Designing an antibody Fv against TusB

An aspartate on an exposed helix, with other acidic residues about a turn away on either side, is the landmark of this site on TusB, a sulfurtransferase complex subunit from a Gammaproteobacteria bacterium. Every structure and binding effect described here comes from computation, not experiment.

Target sequence: MIHLITSENALTDALEWIRADDQVVLAGKALQALHRIPPTSSPVAIFEDDAAFVPSGNYTTLSMDQWLDALEVSPCRTWS

Starting Fv: VH: QVQLVQSGAEVKKPGSSVKVSCKASGYTNELVIDNWVRQAPGQGLEWMGRVRFVRGKTDYAEKFKKRVTITADKSTSTAYMELSSLRSEDTAVYYCARGDYFEPPFAYWGQGTLVTVSS VL: EIVLTQSPDFQSVTPKEKVTITCSANSAINPFYWYQQKPDQSPKLWVHGASNLASGVPSRFSGSGSGTDFTLTINSLEAEDAATYYCHHYTSSSWTFGGGTKVEIK

Predicted starting complex, target first:
Amino acid sequence: MIHLITSENALTDALEWIRADDQVVLAGKALQALHRIPPTSSPVAIFEDDAAFVPSGNYTTLSMDQWLDALEVSPCRTWS
Amino acid sequence: QVQLVQSGAEVKKPGSSVKVSCKASGYTNELVIDNWVRQAPGQGLEWMGRVRFVRGKTDYAEKFKKRVTITADKSTSTAYMELSSLRSEDTAVYYCARGDYFEPPFAYWGQGTLVTVSS
Amino acid sequence: EIVLTQSPDFQSVTPKEKVTITCSANSAINPFYWYQQKPDQSPKLWVHGASNLASGVPSRFSGSGSGTDFTLTINSLEAEDAATYYCHHYTSSSWTFGGGTKVEIK
């Protein structure tokens, strides 16, 4: 399961639903809350184009092509 | 635990081609990028190219794009790197390295394959 | 194109002393990684996100930096730390390694 989280409030709502094997993608205003996700939790990614506006940290980057590939093979829930 | 196992060492003549395989054990995820990196004796790491398993899309370093072909077989979790028109300066250890889209790149490395190009 | 320049190319260091390795990019980059390679072994991911130690990396290692200038530090060199260290930037359009810094025990 992929969780696309687009706001800080949405992150708060999503935290209890994210399982260890889920993938987390932060975008929009949720990027301001990147530090709130524990390092030992689910893997965290951001979009490559957002990386210029985010400090280095414990996350990976996704290109648009990688994102589209991921959506074809995994269900995704958006949290706004 | 994921292990990447590469094909064995090869001795080749100038002008020939080499094809190195890289198979993952216990790894069935389709969201994988397989990268190829070589290292000449006493030299640094040199990225050659990559393949995405999902659609077979490739990117090649400019230095190699006329001579390298990288392919993936999803059904066997195996990637292949073929380098043609070999020269003596192509003597190197060739590594495969993989990661999921959501993991740090190059999270898993193969053991390396020595390719020796000599007359 | 992104170019990573490591310094120094080589250091010979007395055990227990501090090692400092630098990597400079020709323009601001994110993400940023360090790899360790021992003789006759495959490289290993050592630091990701500029400062996050990979699993199993001893706490005597630390990474720092952002933008164009990055540093890998070994606070007190141990014999097993003798290796070559590479910096790396990897995205959909950039896949560059630094030239490497070889660290030896004096």

Numbering is sequential along each chain. H: and L: mark the binder's heavy and light chains, and unprefixed residues belong to the target.

That aspartate is D69, flanked by D65 and E72. In the starting model, CDR-H2 meets these acids with basic side chains, while CDR-H3 covers a neighboring patch around L62. The light chain reaches E48 and the loop around N58. Each variant is built on, and compared with, the best design so far, which I call the incumbent.

The first variant combines H:V54L in CDR-H2 with L:A50V in CDR-L2, and it is predicted to bind better. The leucine rests against D69 as the valine did, while L:V50 settles against S56, which the alanine only grazed. Slightly larger nonpolar groups probably fill the interface more snugly, though neither can be credited alone. Both carry forward in the new incumbent.

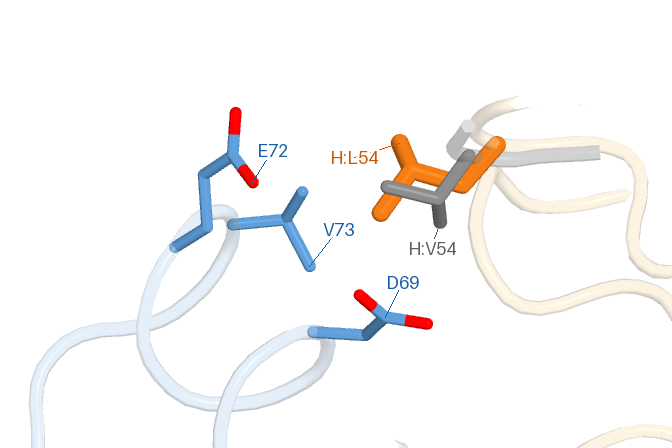
H:V54L near D69, E72 and V73, with the old side chain gray, the new one orange and target residues blue. These views use one predicted model apiece and draw its polar contacts as dashes; the text counts only contacts that most of the models share.

With H:R52I in CDR-H2 and L:S92A in CDR-L3, predicted binding is greatly reduced. In the incumbent, H:R52 forms a salt bridge with D69, and L:S92 hydrogen-bonds to E48 through both backbone and side chain. Isoleucine finds no lasting contact, alanine only brushes the target, and the H:K57 bridge to D65 also disappears. Taking polar partners away from the acids is the likely cost.

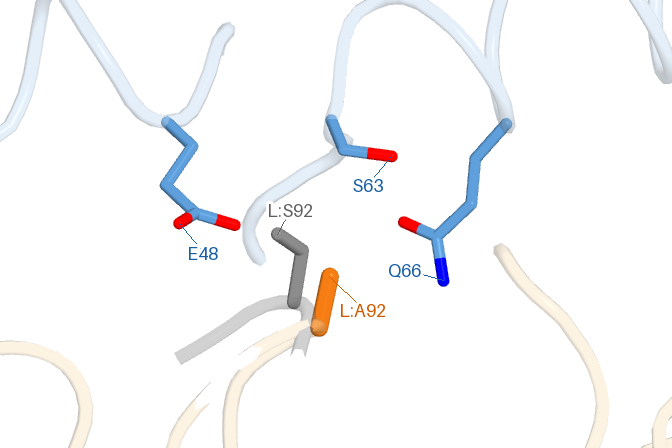
L:S92A beside E48, S63 and Q66.

H:R52I, together with H:E103R in CDR-H3 and L:N30H in CDR-L1, is predicted to bind far worse. The incumbent's H:E103 hardly reaches T60, but L:N30 hydrogen-bonds to Y59 and the backbone of A51 and V54. The variant cannot be placed reliably, so its new contacts are unknown. Losing the H:R52 bridge, as in the previous variant, is one plausible cause.

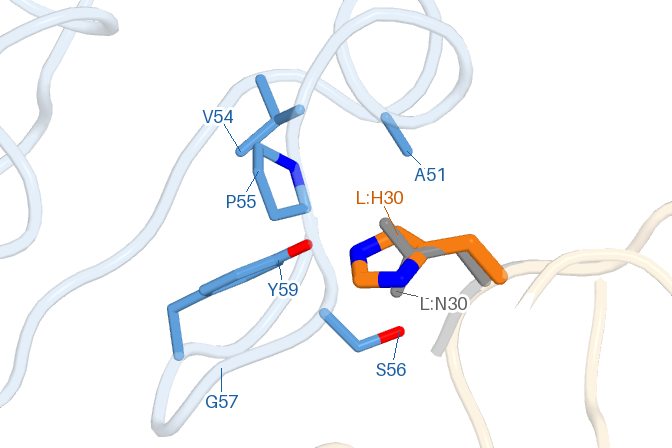
L:N30H overlaid on the incumbent's pose, near A51, V54 and Y59.

Pairing H:R55S in CDR-H2 with L:T91S in CDR-L3 is predicted to destabilize the complex severely, leaving no dependable pose. H:R55 bridges both D69 and E72, a job for which serine has neither the charge nor the reach. L:T91 leans on E48 and loses only a methyl group, so I suspect the arginine matters more.

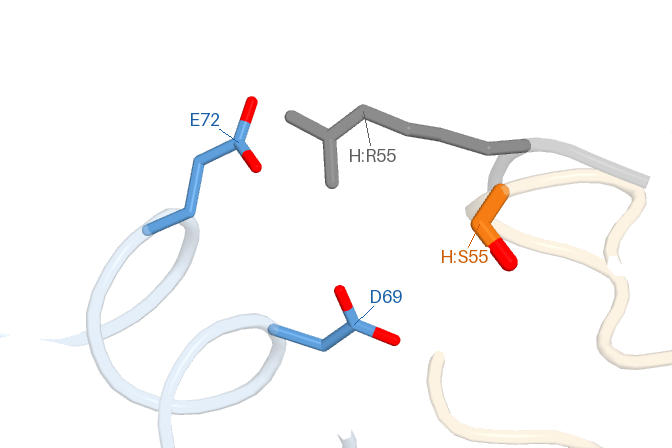
H:R55S overlaid on the incumbent's pose, with D69 and E72.

L:N30Y plus L:T91D is predicted to diminish binding sharply. No trustworthy pose emerges, but the old contacts suggest trouble at both positions. A bulky tyrosine replaces the small amide bonded to the target's backbone, and aspartate puts a negative charge where threonine touched E48.

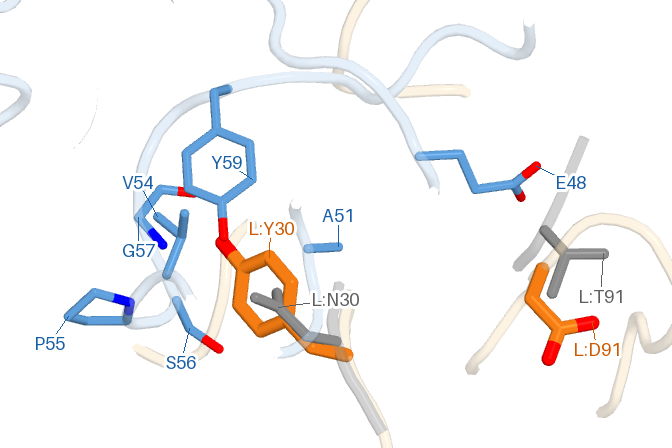
L:N30Y and L:T91D overlaid on the incumbent's pose, near E48, A51, V54 and Y59.

For H:F102V in CDR-H3 with L:G49L in CDR-L2, predicted binding is again greatly reduced and the placement is uncertain. H:F102 lies in a mostly nonpolar patch formed by Q23, A45, L62 and A70, which valine would probably underfill. L:G49 skims S56 and G57, where there may be little room for leucine.

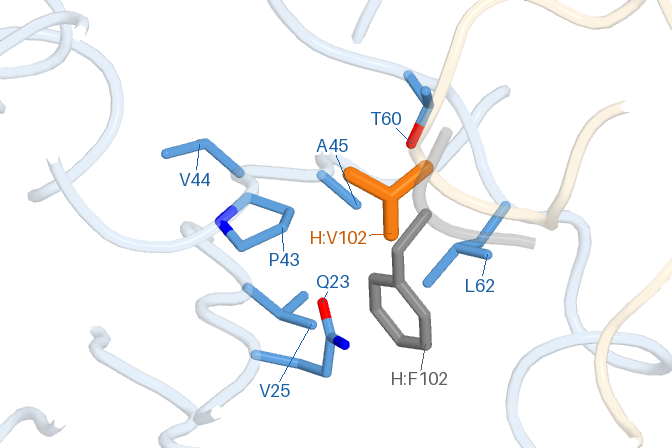
H:F102V overlaid on the incumbent's pose, among Q23, A45 and L62.

A variant with H:F102H and the CDR-L1 change L:Y33V is predicted to bind much worse, with no convincing pose. Histidine keeps a ring, but a smaller, more polar one that seems ill suited to A45 and L62. L:Y33 has no persistent target contact, so any effect there may come through the shape of the binder's loops.

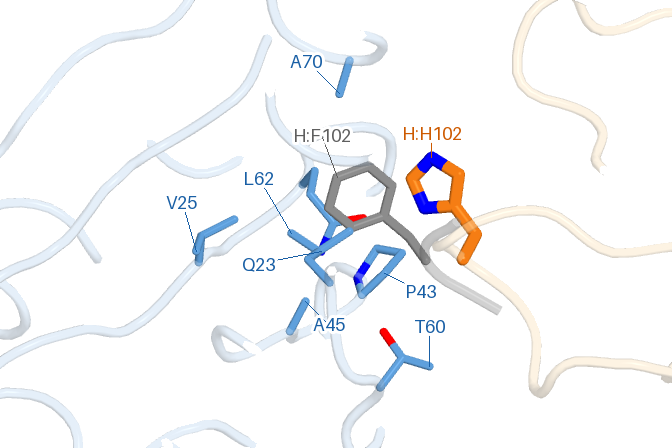
H:F102H with Q23, A45, L62 and A70.

The trio H:R55L, H:Y101N and L:S92N is predicted to destabilize the complex heavily. In the incumbent, H:Y101 of CDR-H3 lies along L62, Q66 and D69 and hydrogen-bonds to D69. The changes remove that ring and the H:R55 salt bridges while altering the serine that holds E48. Without a reliable pose, the damage cannot be apportioned.

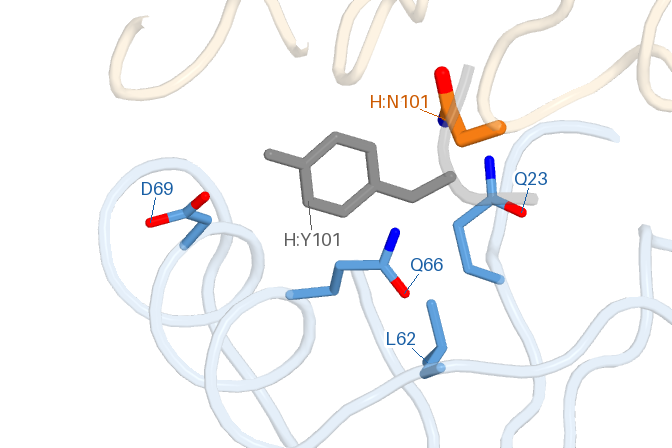
H:Y101N overlaid on the incumbent's pose, near L62, Q66 and D69.

Combining H:L54H, L:N30W and the framework change L:H48L leaves predicted binding greatly reduced. Leucine cannot reproduce the hydrogen bond from L:H48 to N58, tryptophan may be too large for the asparagine's niche, and histidine replaces the nonpolar contact with D69. These are inferences from the incumbent, since the variant's pose is unresolved.

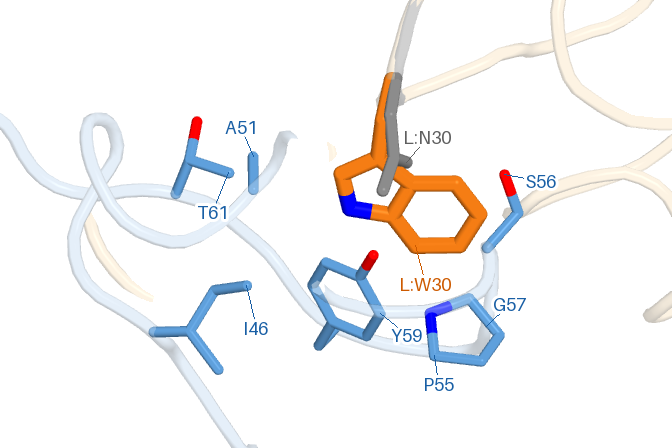
L:N30W overlaid on the incumbent's pose, near A51, S56 and Y59.

H:R55K, H:K57W and L:N30I together are predicted to bind far worse, also without a settled pose. Lysine keeps the charge at H:55 but lacks the broad guanidinium group that spans D69 and E72. Tryptophan gives up the salt bridge to D65, and isoleucine has no side-chain group to make the asparagine's hydrogen bonds.

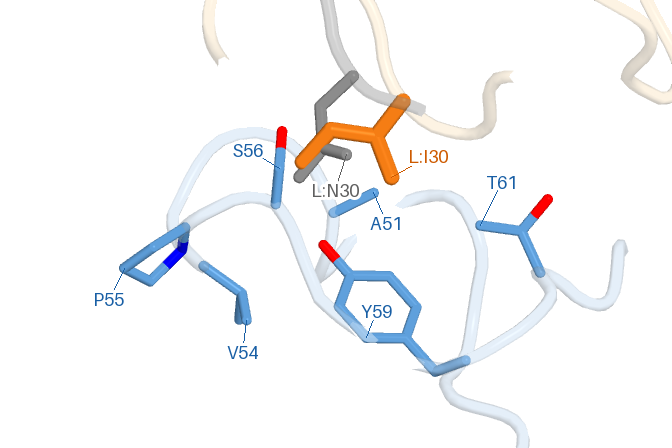
L:N30I beside A51, V54 and Y59.

Two CDR-L1 changes, L:N30D and L:P31D, are predicted to diminish binding. L:D30 touches A51 and bonds to the backbone of A52 in place of the asparagine's former partners. L:P31 rested on T61, whereas L:D31 sits close to E48, where like charges should repel. H:F102 gains a contact with I2, but that apparently does not compensate.

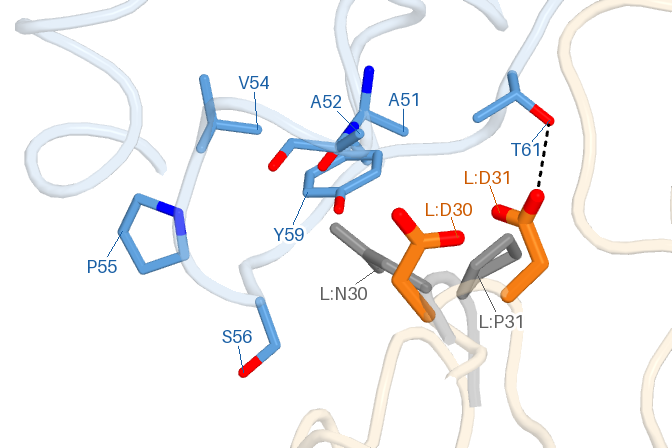
L:N30D and L:P31D near A51, A52, Y59 and T61.

With H:L31V in CDR-H1, H:R55Y and H:K57Q, the Fv is predicted to bind much worse and cannot be positioned with confidence. The original leucine covers D69, A70 and V73, and valine has less reach. The other changes neutralize residues that pair with D65, D69 and E72, which probably matters on so acidic a helix.

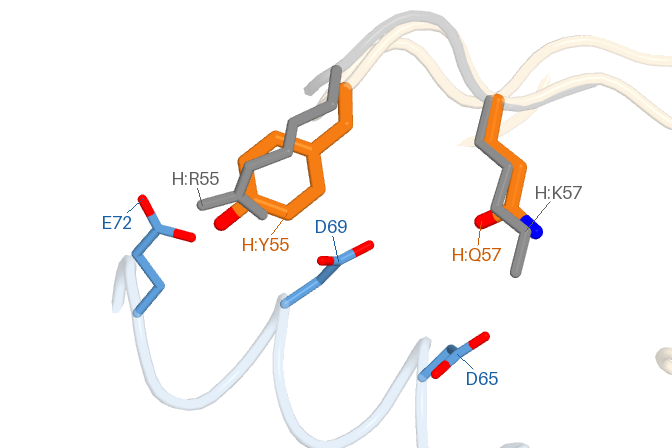
H:R55Y and H:K57Q overlaid on the incumbent's pose, with D65, D69 and E72.

Predicted binding is reduced by H:I33Y in CDR-H1 with H:E103Q. Tyrosine only grazes Q66, as isoleucine did, and glutamine brushes P43 and T60 where glutamate brushed T60. These marginal contacts do not explain the loss.

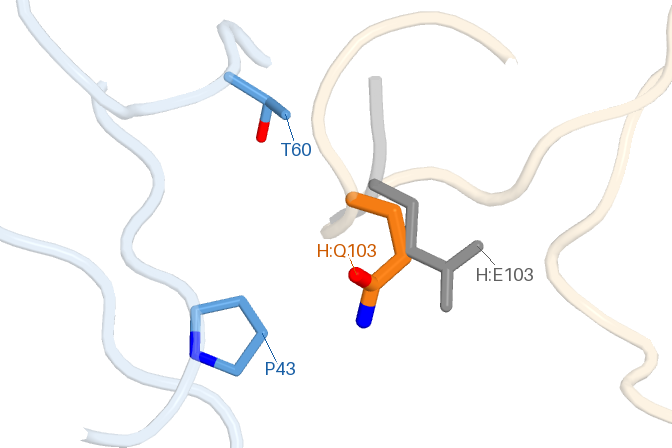
H:E103Q near P43 and T60.

H:R52Y with L:Y90R in CDR-L3 is predicted to destabilize the complex strongly, and no credible pose remains. Tyrosine, like isoleucine earlier, cannot supply the salt bridge to D69. L:Y90 makes no sustained target contact, though arginine there might disturb the binder's own packing.

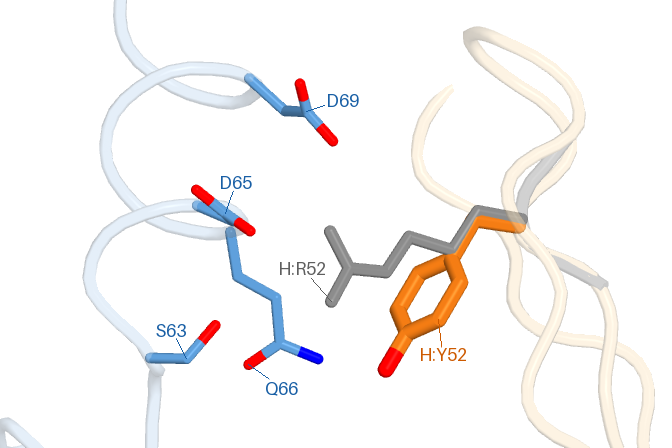
H:R52Y overlaid on the incumbent's pose, near D65, Q66 and D69.

The combination of H:E103K, H:P105A and L:N30H is predicted to boost binding. Where glutamate scarcely met the target, H:K103 lies against S41 and S42 and hydrogen-bonds to the S41 backbone. L:H30 trades the asparagine's bonds for contact with S56, G57 and Y59, including a bond to the Y59 backbone. H:105, also in CDR-H3, makes no steady contact as either residue.

Elsewhere, H:R52 adds a bridge to D65, H:F102 reaches I2 and L:V50 reaches G57, while L:H48 loses its bond to N58. The gain cannot be assigned to one change, but it suggests that L:N30H was not by itself responsible for the earlier loss alongside H:R52I and H:E103R. This variant becomes the incumbent, with all three changes carried forward.

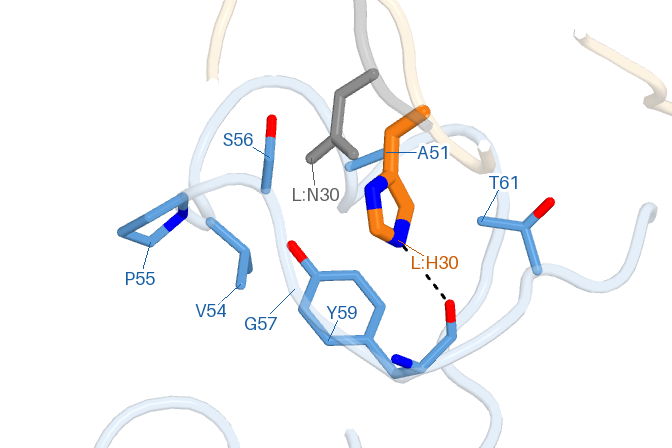
L:N30H with S56, G57 and Y59.

H:Y101R with H:F102Y is predicted to bind far worse than this new incumbent. The Fv adopts a different pose. H:R101 leaves Q66 and D69 for F47, M64, W67 and a salt bridge with D50, while H:Y102 moves from the patch around L62 to L4, A27 and F47. The added charge and hydroxyl may fit the original site poorly, and the new contacts apparently do not make up for leaving it.

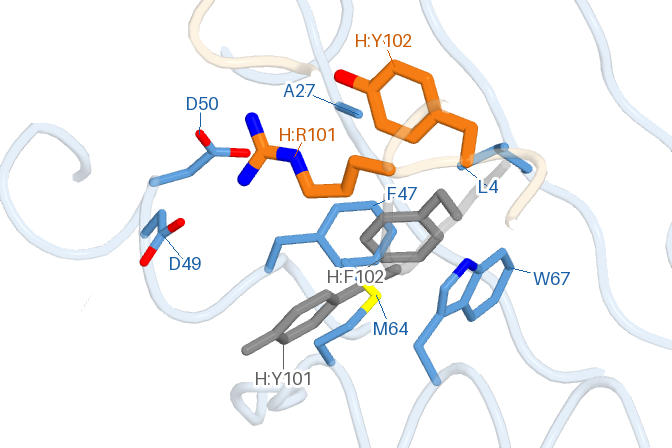
H:Y101R and H:F102Y near L4, F47, D50 and M64, with the old binder overlaid on the new pose.

For H:P104S in CDR-H3, L:P31Y and the CDR-L2 change L:N52H, predicted binding is greatly reduced. Serine loosens the proline's contact with T60. L:Y31 shifts from T60 and T61 to Y59 and T61, hydrogen-bonding to the latter, and L:H52 adds P39 to the existing N58 contact. New backbone bonds form at T60 and S56, but H:K103 lets go of S41 and H:E30 leaves V73. The prolines may have been holding their loops in useful shapes.

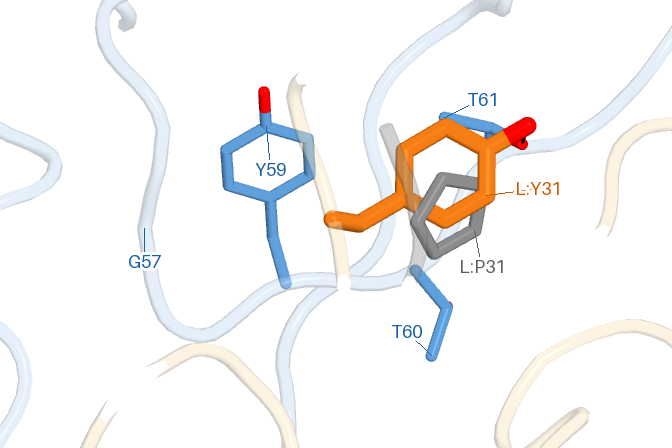
L:P31Y beside Y59, T60 and T61.

H:Y101L with L:S92G is predicted to diminish binding greatly. Leucine touches L62 and Q66 but loses the tyrosine's contact and hydrogen bond with D69. Glycine gives up the serine's bonds to E48, although L:S93 steps in. Small gains at V73 and S56 come with the loss of backbone bonds from L:V50 and L:S51 to N58, so the likely cost is a weakened hydrogen-bond network across both chains.

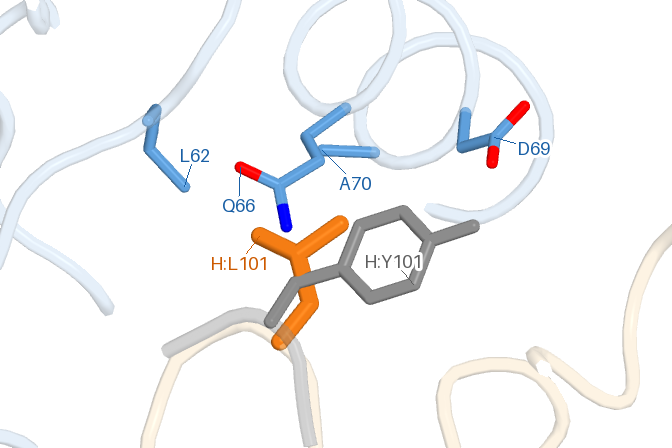
H:Y101L with L62, Q66, D69 and A70.

The best design overall carries H:V54L, H:E103K, H:P105A, L:N30H and L:A50V. It is predicted to bind far better than the start, and its modelled interface is confident.

Final Fv: VH: QVQLVQSGAEVKKPGSSVKVSCKASGYTNELVIDNWVRQAPGQGLEWMGRVRFLRGKTDYAEKFKKRVTITADKSTSTAYMELSSLRSEDTAVYYCARGDYFKPAFAYWGQGTLVTVSS VL: EIVLTQSPDFQSVTPKEKVTITCSANSAIHPFYWYQQKPDQSPKLWVHGVSNLASGVPSRFSGSGSGTDFTLTINSLEAEDAATYYCHHYTSSSWTFGGGTKVEIK

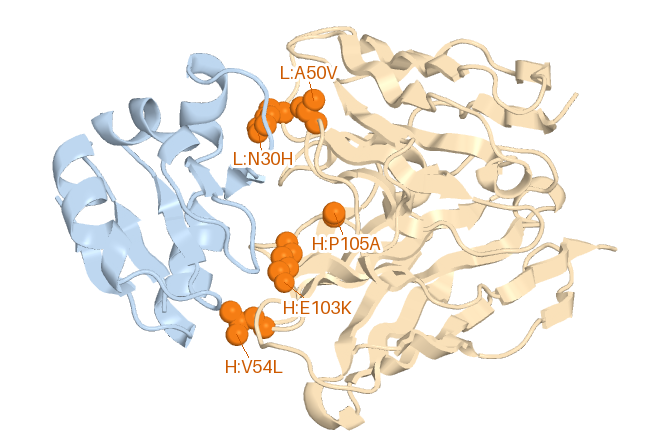
The whole final complex, with the target pale blue, the binder pale orange and side chains that differ from the start as orange spheres.

So what does TusB want? Changes always came in groups, so preferences at single positions remain inferences. The predictions favor arginines at H:52 and H:55 facing D65, D69 and E72, and a tyrosine at H:101 that both covers and hydrogen-bonds to D69. They favor phenylalanine at H:102 for the patch of I2, Q23, A45, L62 and A70, and serine at L:92 for E48.

Around that core, they favor leucines at H:31 and H:54 against the helix, lysine at H:103 reaching S41, and histidine at L:30 with valine at L:50 along the loop from S56 to Y59. The prolines at H:104 and L:31 are best kept against T60 and T61. Avoid neutralizing the basic residues of CDR-H2, placing acids near E48, making H:102 smaller or more polar, and putting very bulky rings at L:30.